Student: Which surface of the target does this nanobody cover? The target is a bacterial Imm33 domain-containing immunity protein.

Target sequence: MNKKFKLSADEIGPVATGFGSCFASDHITVEGRKVGFMYREAPDNELDSGWRFLSGLETQEYLDNPDHLSIYDVNTIANYDASIAKHLTASVGSAFAKAENGEFIEEAAPSDPDA

Starting nanobody: EVQLVESGGGVVQPGGSLRLSCAASGFSIIFKMMYWYRQAAGIERELIASIGSLGRTSYVDSVKGRFTISRDNSENTMYLQMNSLRAEDTGLYYCARGSLQGFYVNRDNEDGFIYWGQGTLVTVSS

Co-folded model of the target and the binder:
Amino acid sequence: MNKKFKLSADEIGPVATGFGSCFASDHITVEGRKVGFMYREAPDNELDSGWRFLSGLETQEYLDNPDHLSIYDVNTIANYDASIAKHLTASVGSAFAKAENGEFIEEAAPSDPDA
Amino acid sequence: EVQLVESGGGVVQPGGSLRLSCAASGFSIIFKMMYWYRQAAGIERELIASIGSLGRTSYVDSVKGRFTISRDNSENTMYLQMNSLRAEDTGLYYCARGSLQGFYVNRDNEDGFIYWGQGTLVTVSS
């Protein structure tokens, strides 16, 4: 299955390099929506930043289909929405939701057995 | 519809082994936080093991080194290999899916944040 990404590889520049990998929904990379939710889980491996990026418009049913998610370099997602960059050093367990004014607001994380 | 079905419980002697299965349907376990809990009679459920969205495992001290959580994405099934079983491991074992994504996205939380299976009974006979 080949997805048609909104940004080509030639359009990806250095915005937030060196953070490792993440996953994100197709709302961002295929539909070109901005990040509306970002949260940091415990990293799964030494390359995984633990960051997960969603538009905030996904339903749970949409996210339950793994074809709607992929693994990316964090820098790739930062090219779709540079506003994530200043939050990327937040600790595991952190979560941010984008308010109506476009600013990310930290949210109280639910209980996470790994945290 | 989302379902989690545990199996593989039974009666075993101390020092023995069992392998529990958690078959998921209605959703893929890929990209999901998944958990094993257990519950002894008269006690609240306790977390015993977890497997991260991309496969990292974690264990509570009481089972570390004896239990191994794993998953088979092609079978959409999570497993708990239990070795060196003790009488205190007796209880009802549940698998669970965390709904962290649903908590943050659209607040689609009509059914709460964790989906539970029905449990499978493990009895370690003394």

Tutor: It covers hydrophobic residues on the target's strands, including Phe23, Phe37 and Tyr39, a helical stretch around Asp64, and loops carrying Asp44 and the acidic tail. Numbering runs sequentially along each chain, with no antibody scheme. All structures and binding effects here are computed, not measured.

Student: What is the verdict on F31K: tighter, looser or the same?

Tutor: Looser, by prediction. The binder's Phe31, in CDR1, rests against the target's Phe23, Pro66 and Leu69. A charged lysine probably suits that greasy patch poorly, though the variant has no reliable pose to inspect. The starting design remains our template, the best so far.

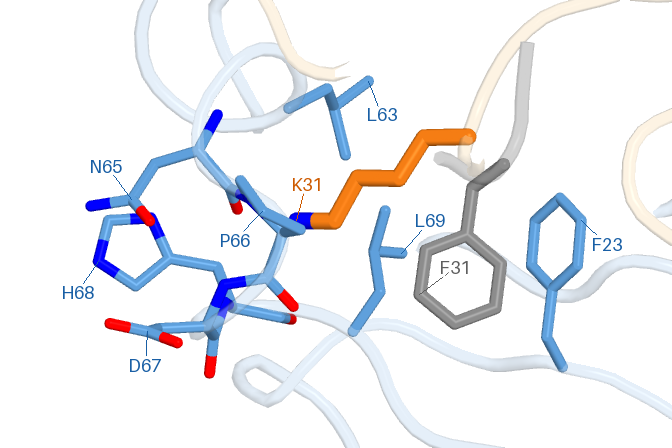
F31K laid onto the template's pose near target Phe23, Pro66 and Leu69, with the old side chain gray, the new one orange and target residues blue. Only one of the repeated predictions is pictured each time, with dashes for its possible hydrogen bonds; only those that persist from model to model count as bonds in the text.

Student: Does L54F/R56G/Y104F strengthen binding?

Tutor: No, predicted binding gets weaker. In the template's CDR2, Leu54 and Arg56 both hold target Asp44 through backbone hydrogen bonds, while Tyr104 in CDR3 meets target Phe37. The variant cannot be placed with confidence. Losing arginine's bond to the target's Pro43 backbone may matter, but the three effects cannot be separated.

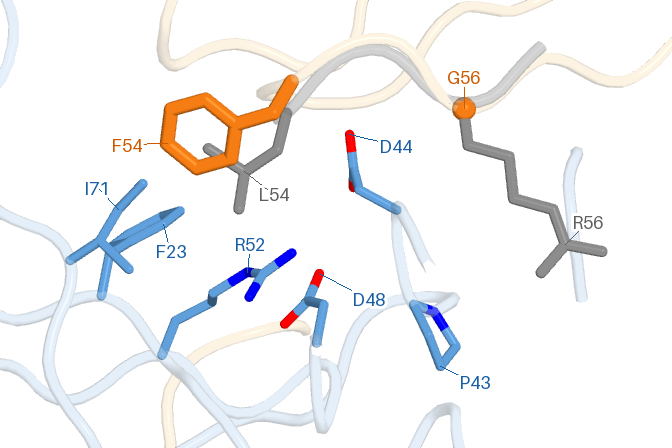
L54F and R56G laid onto the template's pose, with target Phe23, Pro43, Asp44 and Ile71.

Student: So if I introduce M33R, does binding go down?

Tutor: No, it is predicted to go up greatly. Met33 in CDR1 lies against target Glu41. Arginine instead forms a salt bridge with target Asp114 and a hydrogen bond to the Ala42 backbone. Nearby, binder Ser53 trades its bond to Glu41 for a backbone bond to Asp44. A long, positive side chain plausibly suits these acidic surroundings better than a neutral one. This variant becomes the template.

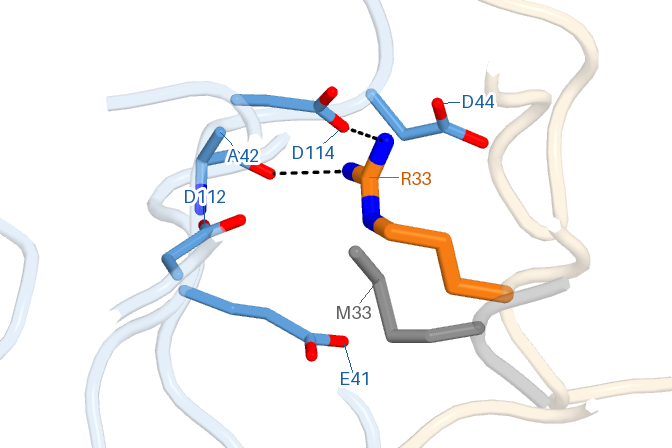
M33R among target Glu41, Ala42, Asp44, Asp112 and Asp114.

Student: Is G52S/L54F/L100P tighter, looser or the same?

Tutor: Much looser in the prediction, with no trustworthy pose. The template's Gly52 only grazes target Asp44, its Leu54 sits against Phe23 and Asp44, and its Leu100 in CDR3 covers Tyr39, Ala109 and Pro110. Larger residues might crowd CDR2, and proline might distort CDR3.

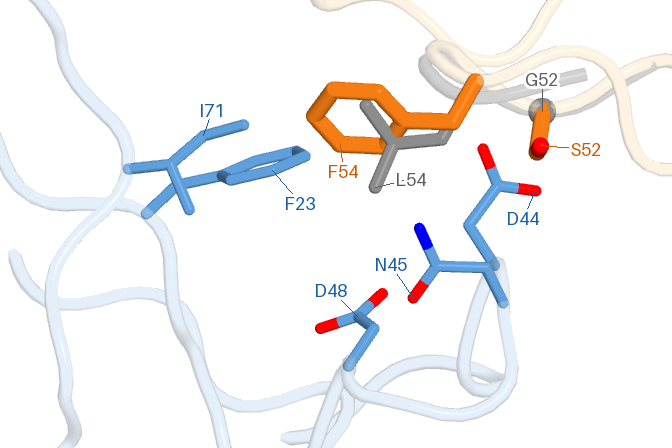
L54F and G52S laid onto the template's pose beside target Phe23, Asp44 and Ile71.

Student: Does S53P/G98R/N106Q strengthen binding?

Tutor: Yes, computed binding strengthens. Gly98 in CDR3 has no lasting contact, whereas arginine lies along the target's tail and hydrogen-bonds to the backbone of Pro110 and Ser111. In CDR2, Pro53 gives up serine's backbone bond to target Asp44 but nestles against it and Phe23. Binder Gln106 loses asparagine's bond to target Gln60. The added hold on the tail is a plausible cause, although no variant isolates it. All three substitutions enter the template.

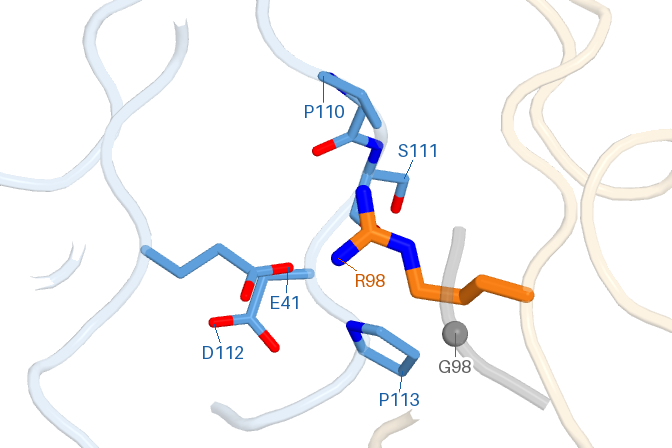
G98R with target Glu41, Pro110, Ser111, Asp112 and Pro113.

Student: If I introduce F31L/G52S, does binding go down?

Tutor: Yes, it drops sharply in the prediction. Binder Phe31 spans the target's Phe23, Pro66, Leu69 and Ser70, while leucine reaches only Leu69. Ser52 gains a hydrogen bond to target Asp44, but its neighbours Pro53 and Leu54 lose contact with Asp44 and Phe23, respectively. The new bond apparently cannot make up for the lost packing.

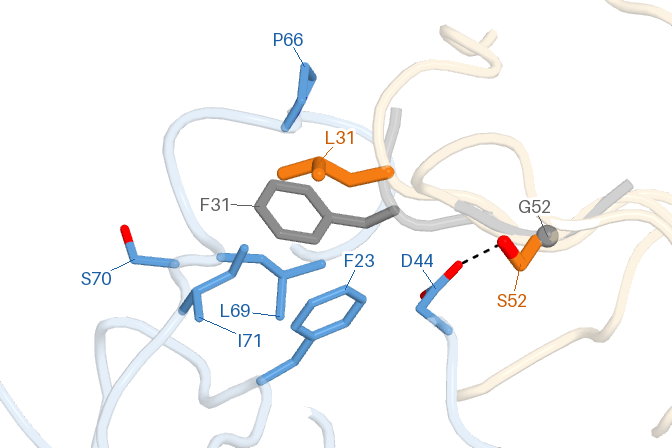
F31L and G52S with target Phe23, Asp44, Pro66 and Leu69.

Student: What is your verdict on F27L/F31L/L100R?

Tutor: Far looser, as modelled. In the template, Phe27 leans on target Asp64, Phe31 covers the patch around Pro66, and Leu100 touches Tyr39 and Pro110. The variant's placement is uncertain, so I can only infer a cost from shrinking two CDR1 rings and putting a charge on a hydrophobic contact.

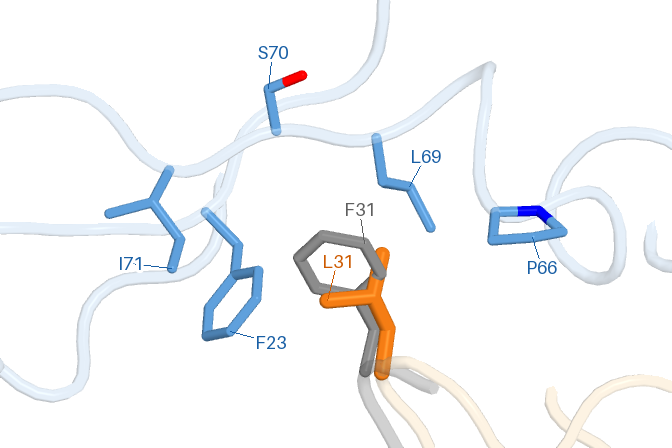
F31L beside target Phe23, Pro66, Leu69 and Ser70.

Student: Does S28D/L100I/Y104G make the nanobody bind more strongly?

Tutor: No, binding is expected to weaken. In CDR1, Asp28 lacks serine's backbone bond to target Asp64. In CDR3, Ile100 keeps the contacts with target Gln60 and Pro110 but loses Tyr39, and Gly104 gives up tyrosine's hydrogen bonds to the backbone of target Gly56 and Glu58. Each position loses something, so any of them could contribute.

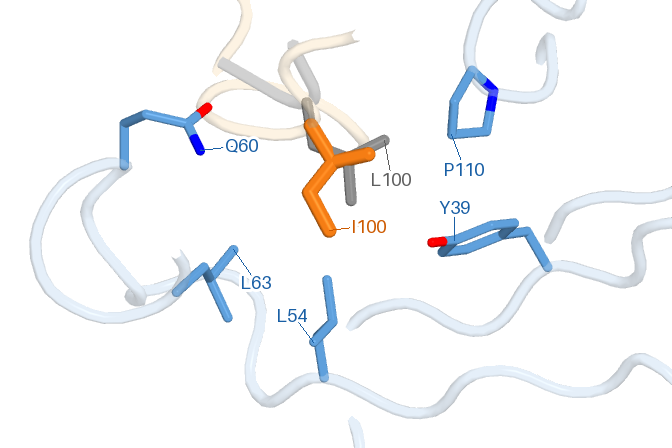
L100I with target Tyr39, Gln60, Leu63 and Pro110.

Student: So with R56Y/Q101H, does binding go down?

Tutor: Yes, predicted binding falls steeply. Tyr56 still touches target Asp44, but arginine's hydrogen bonds with Pro43 and Asp44 are gone. In CDR3, Gln101 lies against target Gln60 and bonds to it through the backbone, while histidine finds no stable partner. Two separate anchors seem to loosen together.

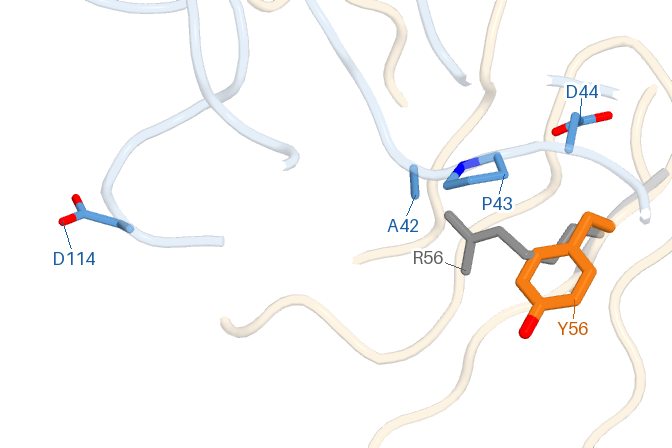
R56Y near target Ala42, Pro43, Asp44 and Asp114.

Student: Tighter, looser or the same for F31Y/G55N/R56H?

Tutor: Much looser, by computation, and without a dependable pose. The template's Gly55 and Arg56 both offer backbone bonds to target Asp44, an arrangement that may rely on glycine's freedom to turn. Tyrosine also brings a hydroxyl to the largely nonpolar patch under binder Phe31. Either could hurt, as could the shorter reach of histidine.

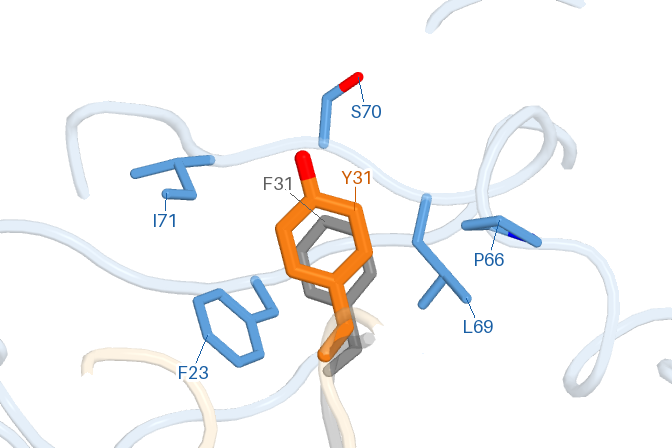
F31Y beside target Phe23, Pro66, Leu69 and Ser70.

Student: Does S28T strengthen binding?

Tutor: No, modelled binding gets much weaker. Threonine still touches target Pro66 but loses serine's backbone-to-backbone bond with Asp64. Binder Phe31 slips off Leu69 and Ser70, and Lys32 exchanges its salt bridge with Asp64 for a bond to that residue's backbone. Binder Arg33 pairs with Glu41 but also nears the target's positive Arg52. Threonine's branched side chain may nudge CDR1 out of position, though these contacts do not fully explain so large a drop.

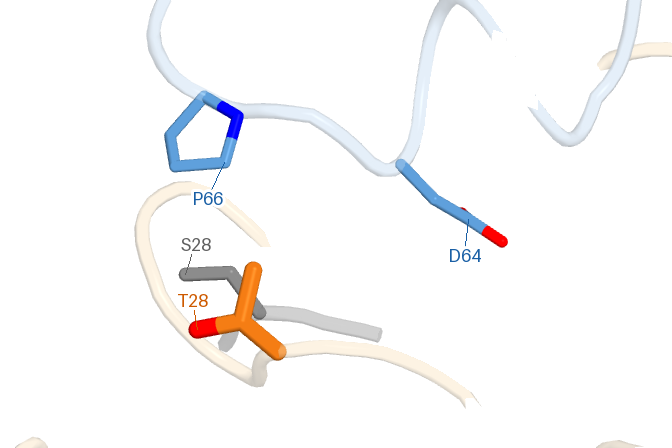
S28T with target Asp64 and Pro66.

Student: If I introduce G52Y/P53F/R56L, does binding drop?

Tutor: Yes, a large drop is predicted. The template's Gly52 and Pro53 sit by target Asp44, with Pro53 also against Phe23, and two aromatic rings may not fit there. Leucine's side chain also cannot replace arginine's hydrogen bond to target Pro43. No convincing pose is available to check either idea.

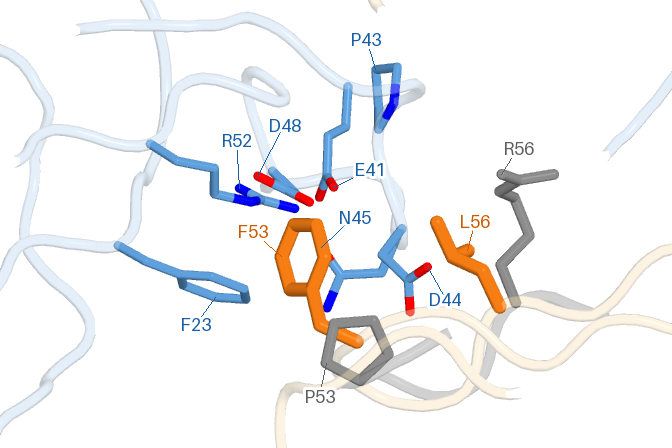
R56L and P53F laid onto the template's pose, with target Phe23, Pro43 and Asp44.

Student: And the verdict on K32Y/L54F/L100G?

Tutor: Far looser, the prediction says, with the pose unresolved. Lys32 in CDR1 forms a salt bridge with target Asp64, which tyrosine cannot do. Glycine removes the binder side chain that meets Tyr39 and Pro110, and phenylalanine may crowd the space by target Phe23 and Asp44. Every variant containing L54F fares worse, but it always comes with other substitutions.

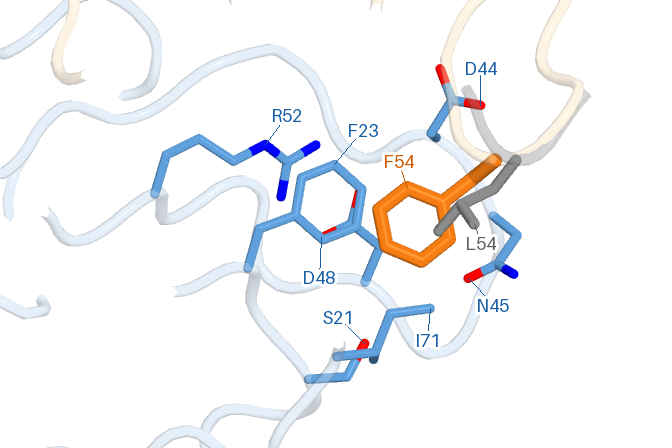
L54F laid onto the template's pose among target Phe23, Asp44, Asn45 and Asp48.

Student: Does S50I/D108G strengthen binding?

Tutor: Yes, it is predicted to. Ser50 in CDR2 hydrogen-bonds to target Asp114, whereas isoleucine merely brushes Asp112. However, Asp112 now forms a salt bridge with binder Arg33 and a hydrogen bond with Tyr35. Meanwhile, binder Ser28 loses its backbone bond and Phe31 some packing. Position 108 in CDR3 has no persistent contact either way. The tail may settle more favorably, or removing a negative charge may help near an acidic target. Both substitutions join the template.

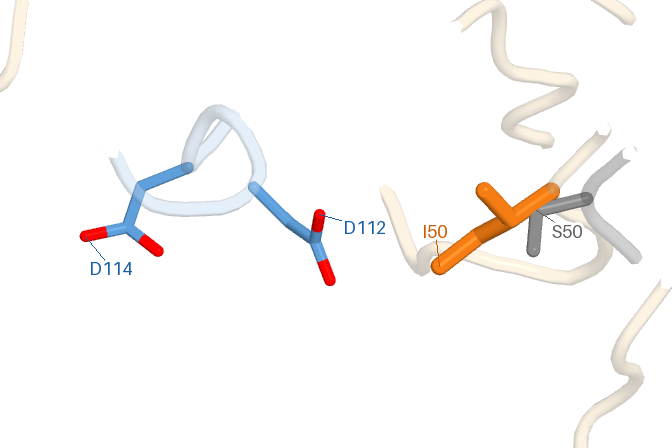
S50I with target Asp112 and Asp114.

Student: So if I introduce F103Y, does binding go down?

Tutor: Yes, computed binding drops. Phe103 in CDR3 touches the target's Phe37, Ala109 and Pro110, while tyrosine keeps only Phe37. The pose shifts, and although binder Arg33 gains salt bridges, Tyr35 and Tyr37 lose contacts with the tail. The added hydroxyl probably fits this nonpolar spot poorly, and the template keeps phenylalanine.

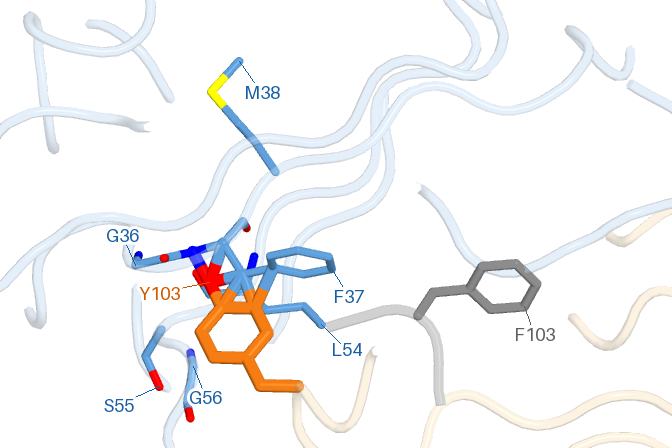
F103Y, with the old binder laid onto the new pose, near target Phe37, Met38 and Leu54.

Student: Which design is best overall?

Tutor: The one carrying M33R/S50I/S53P/G98R/N106Q/D108G. It is predicted to bind far better than the start, and its interface is modelled with confidence.

Final nanobody: EVQLVESGGGVVQPGGSLRLSCAASGFSIIFKRMYWYRQAAGIERELIAIIGPLGRTSYVDSVKGRFTISRDNSENTMYLQMNSLRAEDTGLYYCARRSLQGFYVQRGNEDGFIYWGQGTLVTVSS

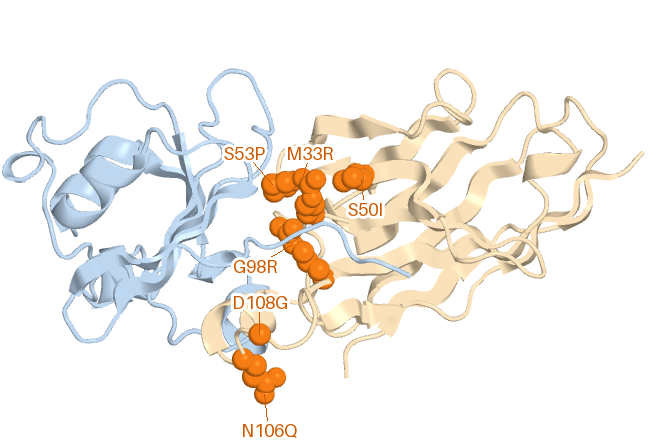
The whole final complex, with the target pale blue, the binder pale orange and side chains that differ from the start as orange spheres.

Student: What does this target want from a binder?

Tutor: The predictions favor positive side chains facing its acidic residues. The clearest case is binder Arg33, a large gain by itself, which ends up paired with target Asp112. The binder's Arg97, Arg98 and Arg107 likewise meet Asp64, Glu41 and Glu107.

They also favor nonpolar packing: binder Phe31 against Phe23 and Pro66, and binder Phe103 against Phe37, Ala109 and Pro110. Keeping the binder's Leu54, Leu100, Gln101 and Tyr104 looks sensible too, as does a compact CDR2 turn with Gly52, Pro53, Gly55 and Arg56 around target Asp44, although that evidence comes from combined substitutions.

They disfavor lysine at binder position 31, tyrosine at 103 and threonine in place of Ser28. Less certainly, they argue against adding bulky rings to CDR2 or stripping away the CDR3 side chains that rest on the target.